Shaping a nanobody against trigger factor

The target is the FKBP-type PPIase domain of trigger factor from Natranaerobius thermophilus.

Target sequence: GDRLVIDFEGYVDGEPIEGGQAENHNIELGSNQFIPGFEEQLVGSKPGEEKEVKVTFPEDYQNEELKGKEATFNVKVKEIKKKNLL

Starting nanobody, numbered sequentially along the chain: DVQLVESGGGLVQPGGSLRLSCAASGRTSSIKVMGWFRQAPGKEREFIGAIIVSLDMPYYAVSEKGRFTISRDNSKNTLYLQMNSLRPEDTAVYYCAAAKRAKGPDDEDEYLYWGQGTLVTVSS

The predicted pose of the binder on its target:
């Protein structure tokens, strides 16, 4: 899928997740290497768009403070780069 | 105040697999991103991928063709790089690095702590 360059900040129970923000983060749609449901909510995004992305961390997530919790990520899409076709 | 020690490098046949490890110690609570870079002879150091530690969220270089997987063992404070289908052009010194902020995780200038590197040789 396409690659997006995003800024994001994550929240649990209305509070910012410590260390849960990033700038200029590259994410490839369809990679399934991110929190389930996150990438799907970015499909169809446009550069400059700001979106609220809601996910639930898996019950087996490595971070004990986050597993099983619902989080809201405020996402700003900065760039969209098309994936090279084979 | 943060020490990174890579291991797992060595000689491998083309088409083979190798897993690199990076153990972090010291004041690791300050680390927000851990990443892998490599430098082949005569080339500039290039980004492979990284993890945002608090989220356990991997991110890979655009040029990565899905042969490499980055993971982290929360209980061991260890970053891994699984390399499959290795080719002679993967021959390089592989570096583990850490940053205190998640800004431009593919930008090596954001990384403050570096391991000494581990050599991977893929024989042709």
């Amino acid at each position: 899928g396409d690659r997006l360059v995003i800024d994001f900040e994550g929240y649990v129970d209305g509070e910012p997740i410590e260390g849960g923000q990033a700038e200029n983060h590259n994410i490839e749609l369809g990679s399934n290497q991110f929190i389930p449901g996150f990438e799907e909510q970015l499909v169809g995004s446009k550069p400059g768009e700001e979106k609220e992305v809601k996910v639930t961390f898996p019950e087996d997530y490595q971070n004990e403070e986050l597993k099983g919790k619902e989080a809201t990520f405020n996402v700003k899409v900065k760039e969209i780069k098309k994936k090279n076709l084979l | 105040d943060v020490q990174l020690v890579e291991s797992g490098g060595g000689l491998v046949q083309p088409g083979g697999s190798l897993r690199l490890s990076c153990a972090a110690s010291g004041r690791t609570s300050s680390i927000k991103v851990m990443g892998w870079f490599r430098q082949a002879p005569g080339k500039e150091r290039e980004f492979i991928g990284a993890i945002i530690v608090s989220l356990d969220m991997p991110y890979y270089a655009v040029s990565e063709k899905g042969r490499f997987t980055i993971s982290r063992d929360n209980s061991k404070n260890t970053l891994y790089l699984q390399m499959n289908s290795l080719r002679p052009e993967d021959t390089a010194v592989y570096y583990c690095a850490a940053a205190k902020r998640a800004k431009g995780p593919d930008d090596e200038d954001e990384y403050l702590y570096w391991g000494q590197g581990t050599l991977v040789t893929v024989s042709s």

Every structure and binding effect described here is a computational prediction rather than a measurement.

Problem: How would the binder swaps K32R and P58I change the interaction with the target?

Solution: They are predicted to strengthen it. In CDR1, Lys32 only grazes target Glu18 and Gly19, whereas Arg32 forms a salt bridge with Glu18. In CDR2, Ile58 meets target Gln33 more lightly than proline does. The salt bridge is a plausible source of the gain, though neither swap is tested alone. This variant becomes the working design.

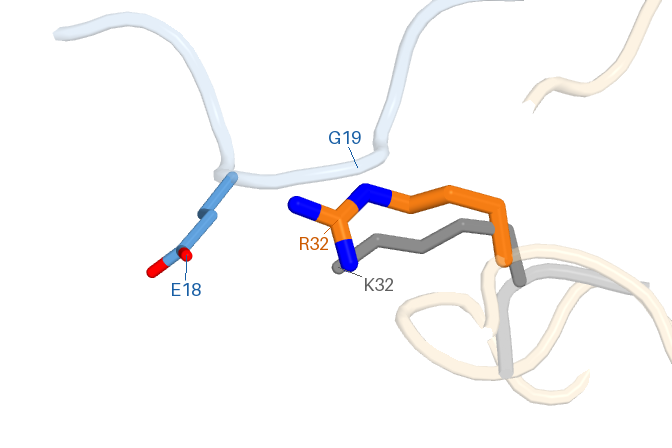
K32R beside target Glu18 and Gly19, with the old side chain gray, the new one orange and target residues blue. Each close-up shows one of several predicted models, with close polar atoms joined by dashes; the text counts only contacts that most of the models share.

Problem: True or false: the D56E variant would outperform the working design in binding the target.

Solution: False, it is predicted to underperform. Binder Asp56, in CDR2, hydrogen-bonds to target Asn63 and, through its backbone, to Gln62. Glu56 rests against both but loses those bonds, so its extra length seems to fit poorly in the present setting.

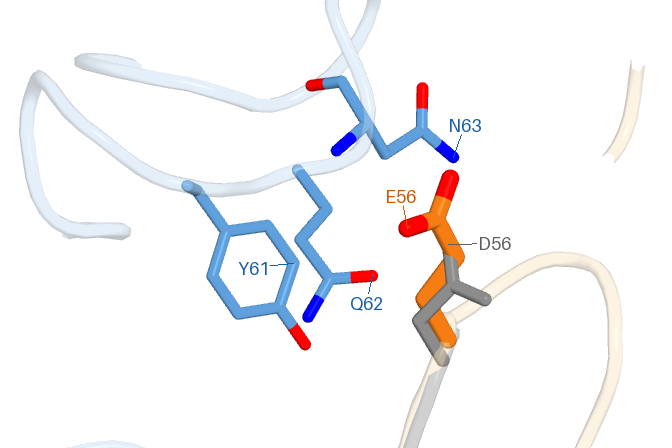
D56E with target Tyr61, Gln62 and Asn63.

Problem: What do I52V and I58D together do to binding?

Solution: They greatly weaken predicted binding, leaving no reliable pose. Both CDR2 isoleucines only brush the target, Ile52 around Phe8 and His25 and Ile58 at Gln33 and Gln62. Such light contacts do not explain so large a loss.

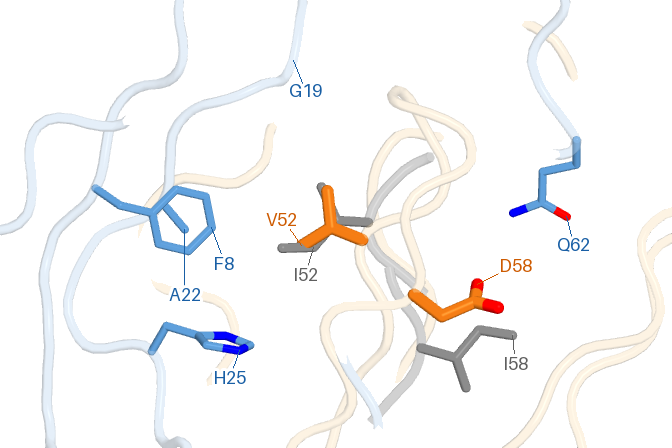
I52V and I58D near target Phe8, His25 and Gln62.

Problem: Describe how the variant with M57F and A102Y binds compared with the working design.

Solution: It is predicted to bind more weakly. In CDR2, Met57 lies against target Phe8, His25 and Phe34, while Phe57 reaches Gln33 and Phe34. In CDR3, Tyr102 keeps alanine's contacts and adds a hydrogen bond to target His25. Flexible methionine may fit this aromatic patch better than a rigid ring, but either swap could be responsible.

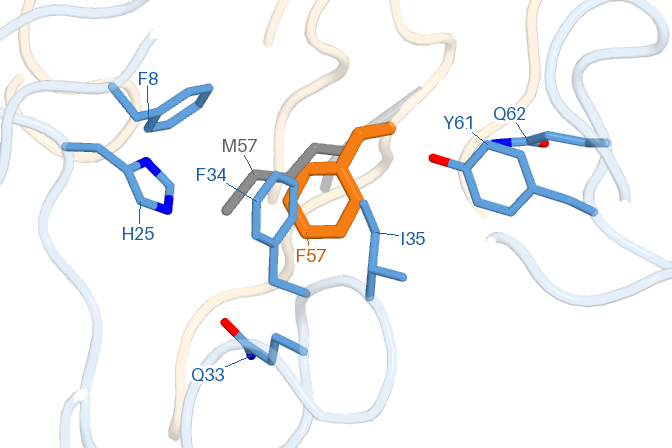
M57F among target Phe8, His25, Gln33 and Phe34.

Problem: Do L55Y and D106Y disrupt the binder's association with the target?

Solution: Yes, predicted association is severely disrupted, and no dependable pose emerges. Binder Leu55 nestles against target Phe8, Ile17 and Gly20, whereas binder Asp106 hardly reaches target Asn26. Tyrosine may be too large and polar for leucine's site, although this step does not isolate it.

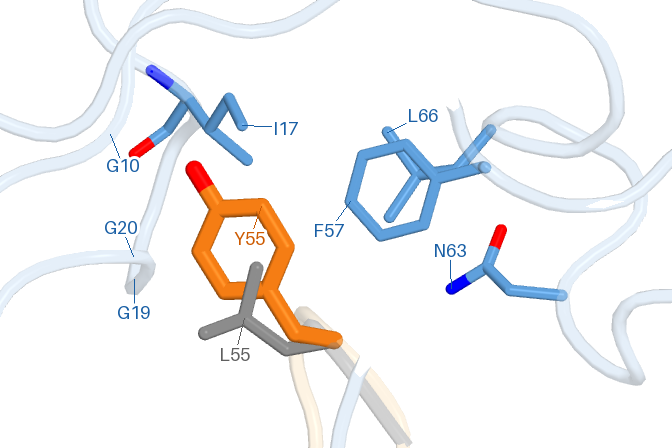
L55Y laid onto the earlier design's pose, near target Ile17, Gly20 and Phe57.

Problem: Choose one label for S54F with A102I: beneficial, detrimental, or neutral.

Solution: Strongly detrimental in the prediction, with no credible pose. Binder Ser54 hydrogen-bonds to the target backbone from Glu18 to Gly20, and binder Ala102 pairs backbones with target Glu23. Both sit close to the target's main chain, where bulk is probably hard to accommodate.

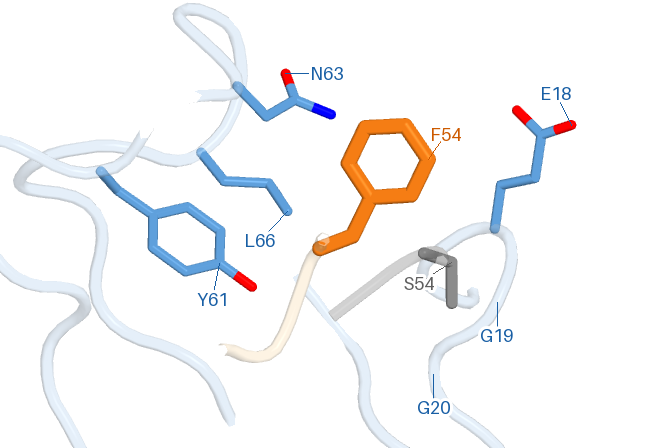
S54F beside target Glu18, Gly19, Gly20 and Asn63.

Problem: How would R32S and L55Y change the interaction?

Solution: They are predicted to weaken it greatly, and the binder cannot be placed with confidence. Serine cannot replace Arg32's salt bridge to target Glu18, and tyrosine again replaces a well-packed leucine. Suspicion of L55Y grows, though it still has a partner swap.

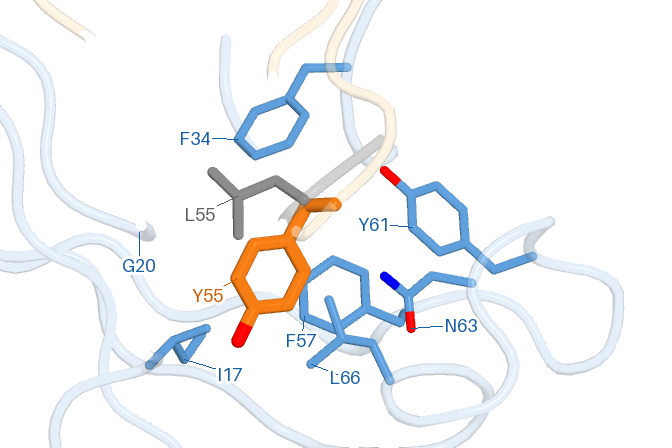
L55Y laid onto the earlier design's pose, with target Ile17, Phe34 and Tyr61.

Problem: True or false: the variant with I52P and S54G would outperform the working design.

Solution: False, its computed binding is far poorer, with no trustworthy pose. The swaps remove Ile52's faint contacts and the serine side chain beside target Gly19. Proline restricts a backbone and glycine loosens it, so either might disturb the shape of CDR2.

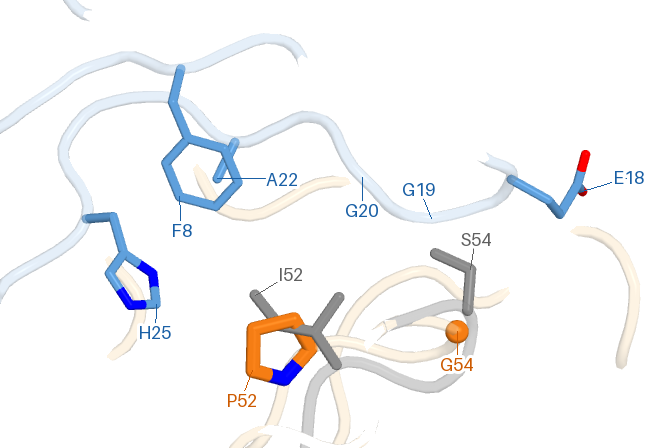
I52P and S54G near target Phe8, Gly19 and His25.

Problem: What do S54A and K103R do to binding?

Solution: They strengthen predicted binding, and both enter the working design. Ala54 gives up serine's side-chain hydrogen bonds but stays against target Gly19 and keeps its backbone bond to Asn63. In CDR3, Arg103 adds a salt bridge to target Glu23, which lysine merely rests against. The hydroxyl is thus dispensable here, and the new charge pair may supply the gain.

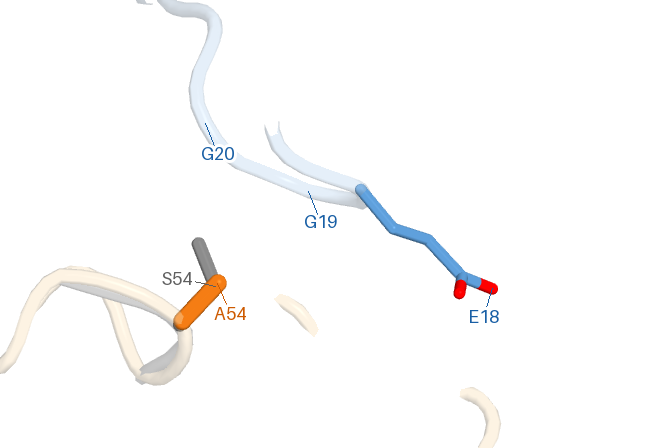
S54A beside target Glu18, Gly19 and Gly20.

Problem: Describe how the L55V variant binds compared with the working design.

Solution: It is expected to bind more weakly. Val55 retains the backbone hydrogen bond to target Tyr61 but loses leucine's packing against Phe8, Ile17 and Gly20. Binder Tyr59 also leaves target His25. Valine appears too short to fill this hydrophobic site.

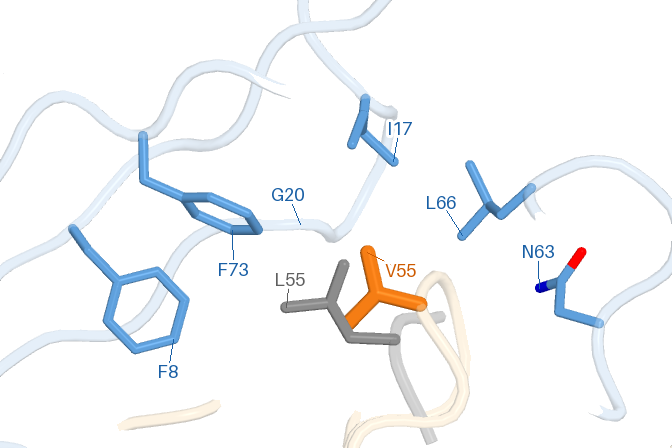
L55V with target Phe8, Ile17, Gly20 and Phe73.

Problem: Do D56K and P105S disrupt association with the target?

Solution: Yes, modelled association suffers. Lys56 still touches target Gln62 and Asn63 but lacks the hydrogen bonds Asp56 now makes to Tyr61 and Asn63. Ser105 only skims target His25, where proline sits snugly. Either loss could matter.

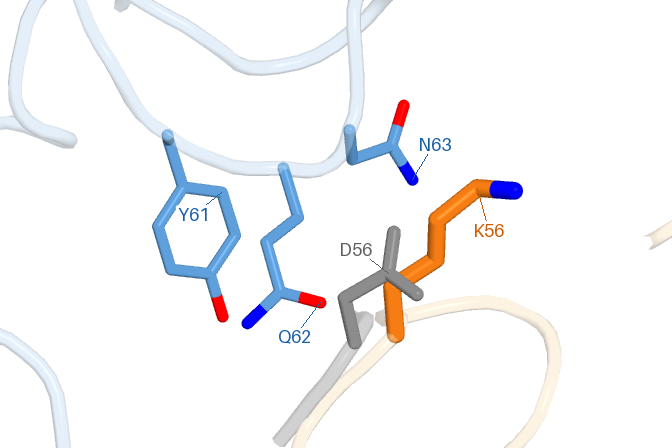
D56K near target Tyr61, Gln62 and Asn63.

Problem: Is G104L beneficial, detrimental, or neutral?

Solution: Detrimental to predicted binding. Leu104 keeps glycine's backbone bond to target Glu23 and adds packing against Asn24, so the contacts do not explain the loss. A greasy side chain may be a poor match for this polar surface.

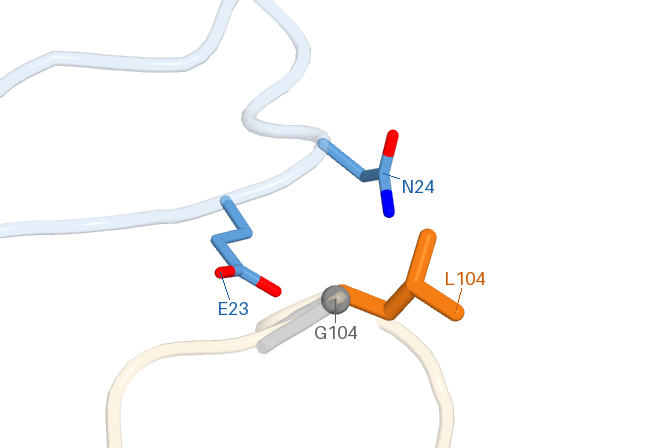
G104L beside target Glu23 and Asn24.

Problem: How would A54L change the interaction?

Solution: It is predicted to weaken it. Leu54 preserves alanine's contacts with target Gly19 and Asn63 and also reaches Glu18. Extra contact does not guarantee a better fit, and leucine probably crowds this target loop.

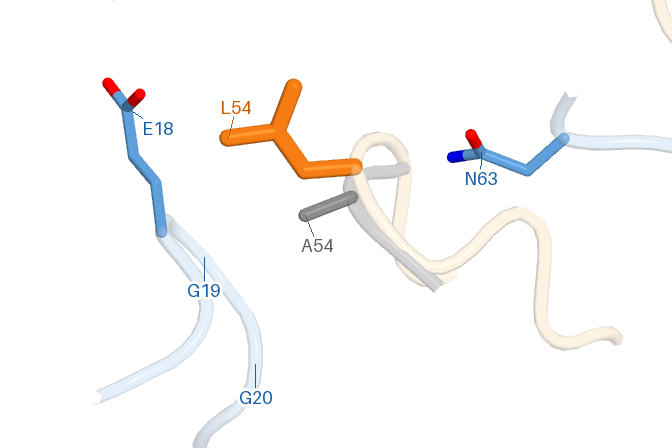
A54L with target Glu18, Gly19 and Asn63.

Problem: True or false: the variant with G104D and P105N would outperform the working design.

Solution: True, it is predicted to bind better, and both swaps are kept. Asp104 retains the backbone bond to target Glu23 while touching and hydrogen-bonding to Asn24. Asn105 trades proline's packing against target His25 for a hydrogen bond. Elsewhere, binder Tyr59 gains a bond to target Arg3, and binder Asp56 loses packing against target Asn63. Polar side chains seem to suit this stretch of CDR3, though the credit cannot be divided.

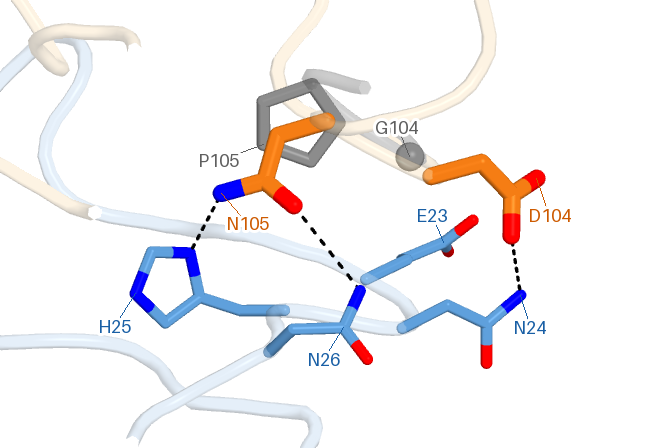
G104D and P105N along target Glu23, Asn24, His25 and Asn26.

Problem: What does D104P do to binding?

Solution: It weakens computed binding. Pro104 still touches target Asn24, but the hydrogen bonds to Glu23 and Asn24 vanish, as does binder Tyr59's hold on target Arg3. Proline has neither a backbone NH nor a polar side chain, which likely accounts for the local losses.

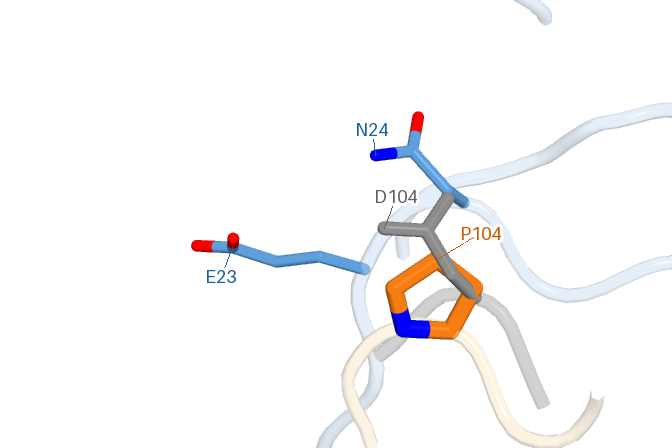
D104P beside target Glu23 and Asn24.

Problem: Describe how D56E, made in the current working design, binds compared with it.

Solution: It is predicted to bind more tightly and is carried forward. Glu56 loses aspartate's backbone bond to target Tyr61 but keeps its packing and hydrogen-bonds to the backbones of Gln62 and Asn63. Binder framework residues Arg72 and Asn74 also gain bonds to target Gln62. The same swap loses in the second step, so the intervening changes at 54 and 103 to 105 may alter how the longer side chain is seated.

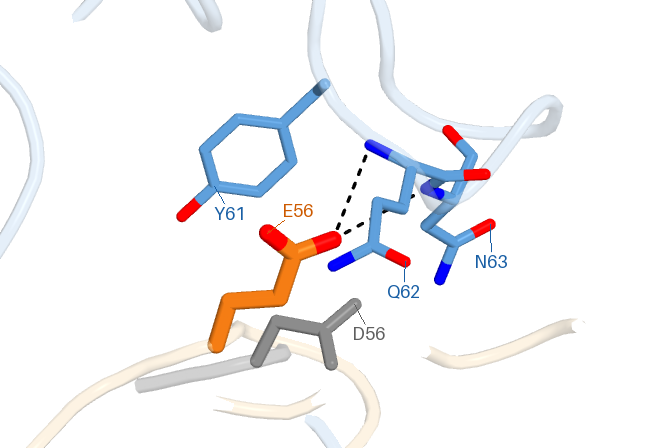
D56E with target Tyr61, Gln62 and Asn63.

Problem: Do L55I and Y59K disrupt association with the target?

Solution: Yes, according to the prediction. Ile55 misses target Ile17 and Phe73, both of which leucine reaches. Lys59 touches target His25 in place of tyrosine's contacts with Arg3 and Asn26, and binder Glu56 loses its bonds to the target backbone. Isoleucine's different branching and the missing aromatic ring may both contribute.

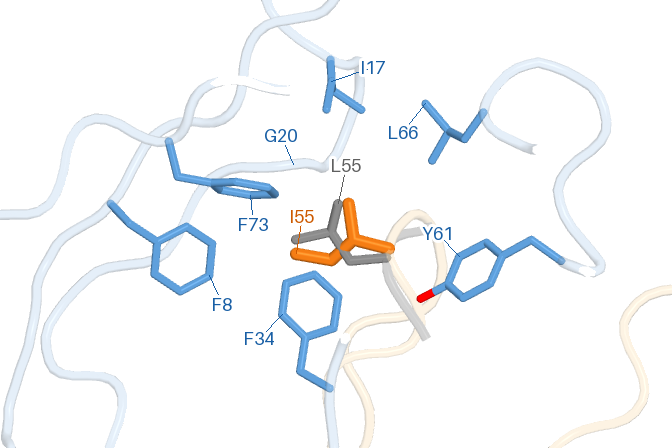
L55I among target Phe8, Ile17, Phe34 and Phe73.

Problem: Choose one label for A54H with N105Y: beneficial, detrimental, or neutral.

Solution: Highly detrimental to predicted binding. His54 adds contact with target Glu18, and Tyr105 presses on target His25, which Asn105 now only grazes. The pose shifts, however. Although binder Arg32 and Tyr59 gain hydrogen bonds, Leu55 loses target Phe34 and Glu56 loses its bond to target Gln62. The larger rings may push CDR2 out of position.

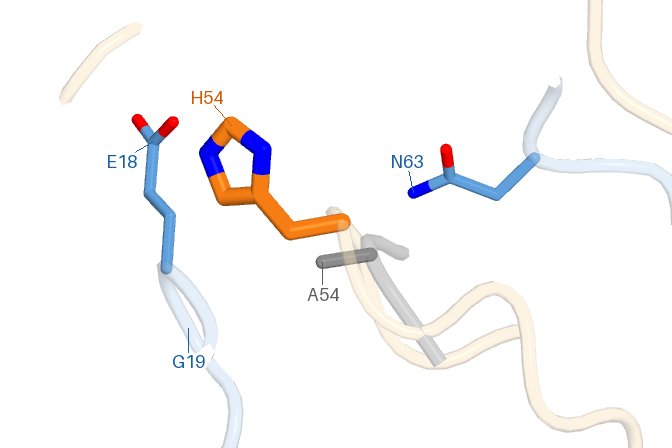
A54H near target Glu18, Gly19 and Asn63.

Problem: How would E56R change the interaction?

Solution: It is predicted to weaken it greatly. Arg56 hydrogen-bonds to target Gln62 but loses glutamate's bonds to the Gln62 and Asn63 backbones and its packing against Tyr61. Binder Arg72 and Asn74 also release target Gln62. A carboxylate can accept hydrogen bonds from backbone NH groups and arginine's side chain cannot, which probably explains the difference.

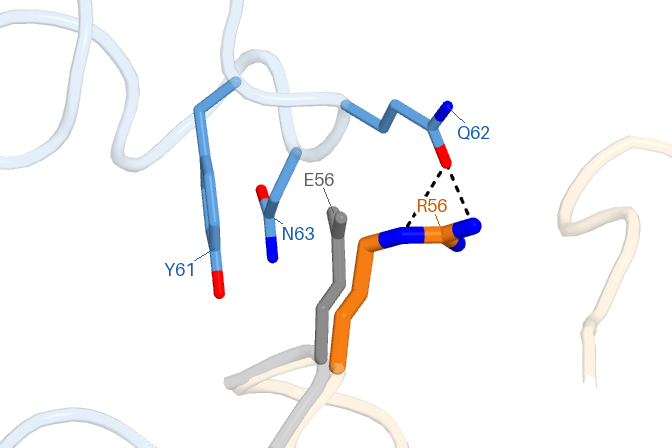
E56R with target Tyr61, Gln62 and Asn63.

The best design overall carries K32R, S54A, D56E, P58I, K103R, G104D and P105N. It is predicted to bind far better than the starting nanobody, with a confidently modelled interface.

Final sequence: DVQLVESGGGLVQPGGSLRLSCAASGRTSSIRVMGWFRQAPGKEREFIGAIIVALEMIYYAVSEKGRFTISRDNSKNTLYLQMNSLRPEDTAVYYCAAAKRARDNDDEDEYLYWGQGTLVTVSS

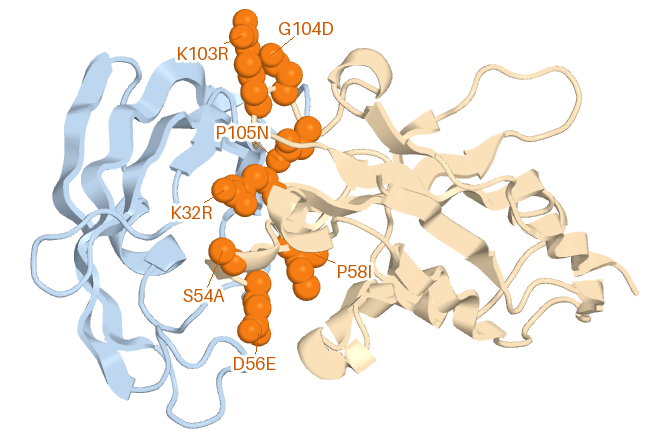
The final complex, with the target pale blue, the binder pale orange and side chains that differ from the start as orange spheres.

The predictions favor a hydrophobic center in CDR2. Binder Leu55 fits against target Phe8, Ile17, Phe34 and Phe73, with binder Met57 beside it on target Phe8, His25, Phe34 and Phe38. Position 54 does best with a small side chain, alanine or serine. Position 56 does best with an acid facing target Gln62 and Asn63, its preferred length depending on the rest of the binder.

Around that center, the favored designs make polar contacts. Binder Arg32 and Arg103 pair with target Glu18 and Glu23, binder Tyr59 bonds to target Arg3, and binder Asp104 bonds to target Asn24. The backbone at binder positions 102 and 104 pairs with that of target Glu23. Several of these side chains arrive in paired swaps, so their individual worth is uncertain.

The predictions disfavor bulk at binder position 54, a shorter side chain at 55, positive charge at 56, and leucine or proline at 104. Paired swaps also cast doubt on tyrosine or isoleucine at 55, phenylalanine at 57, and proline at 52 combined with glycine at 54.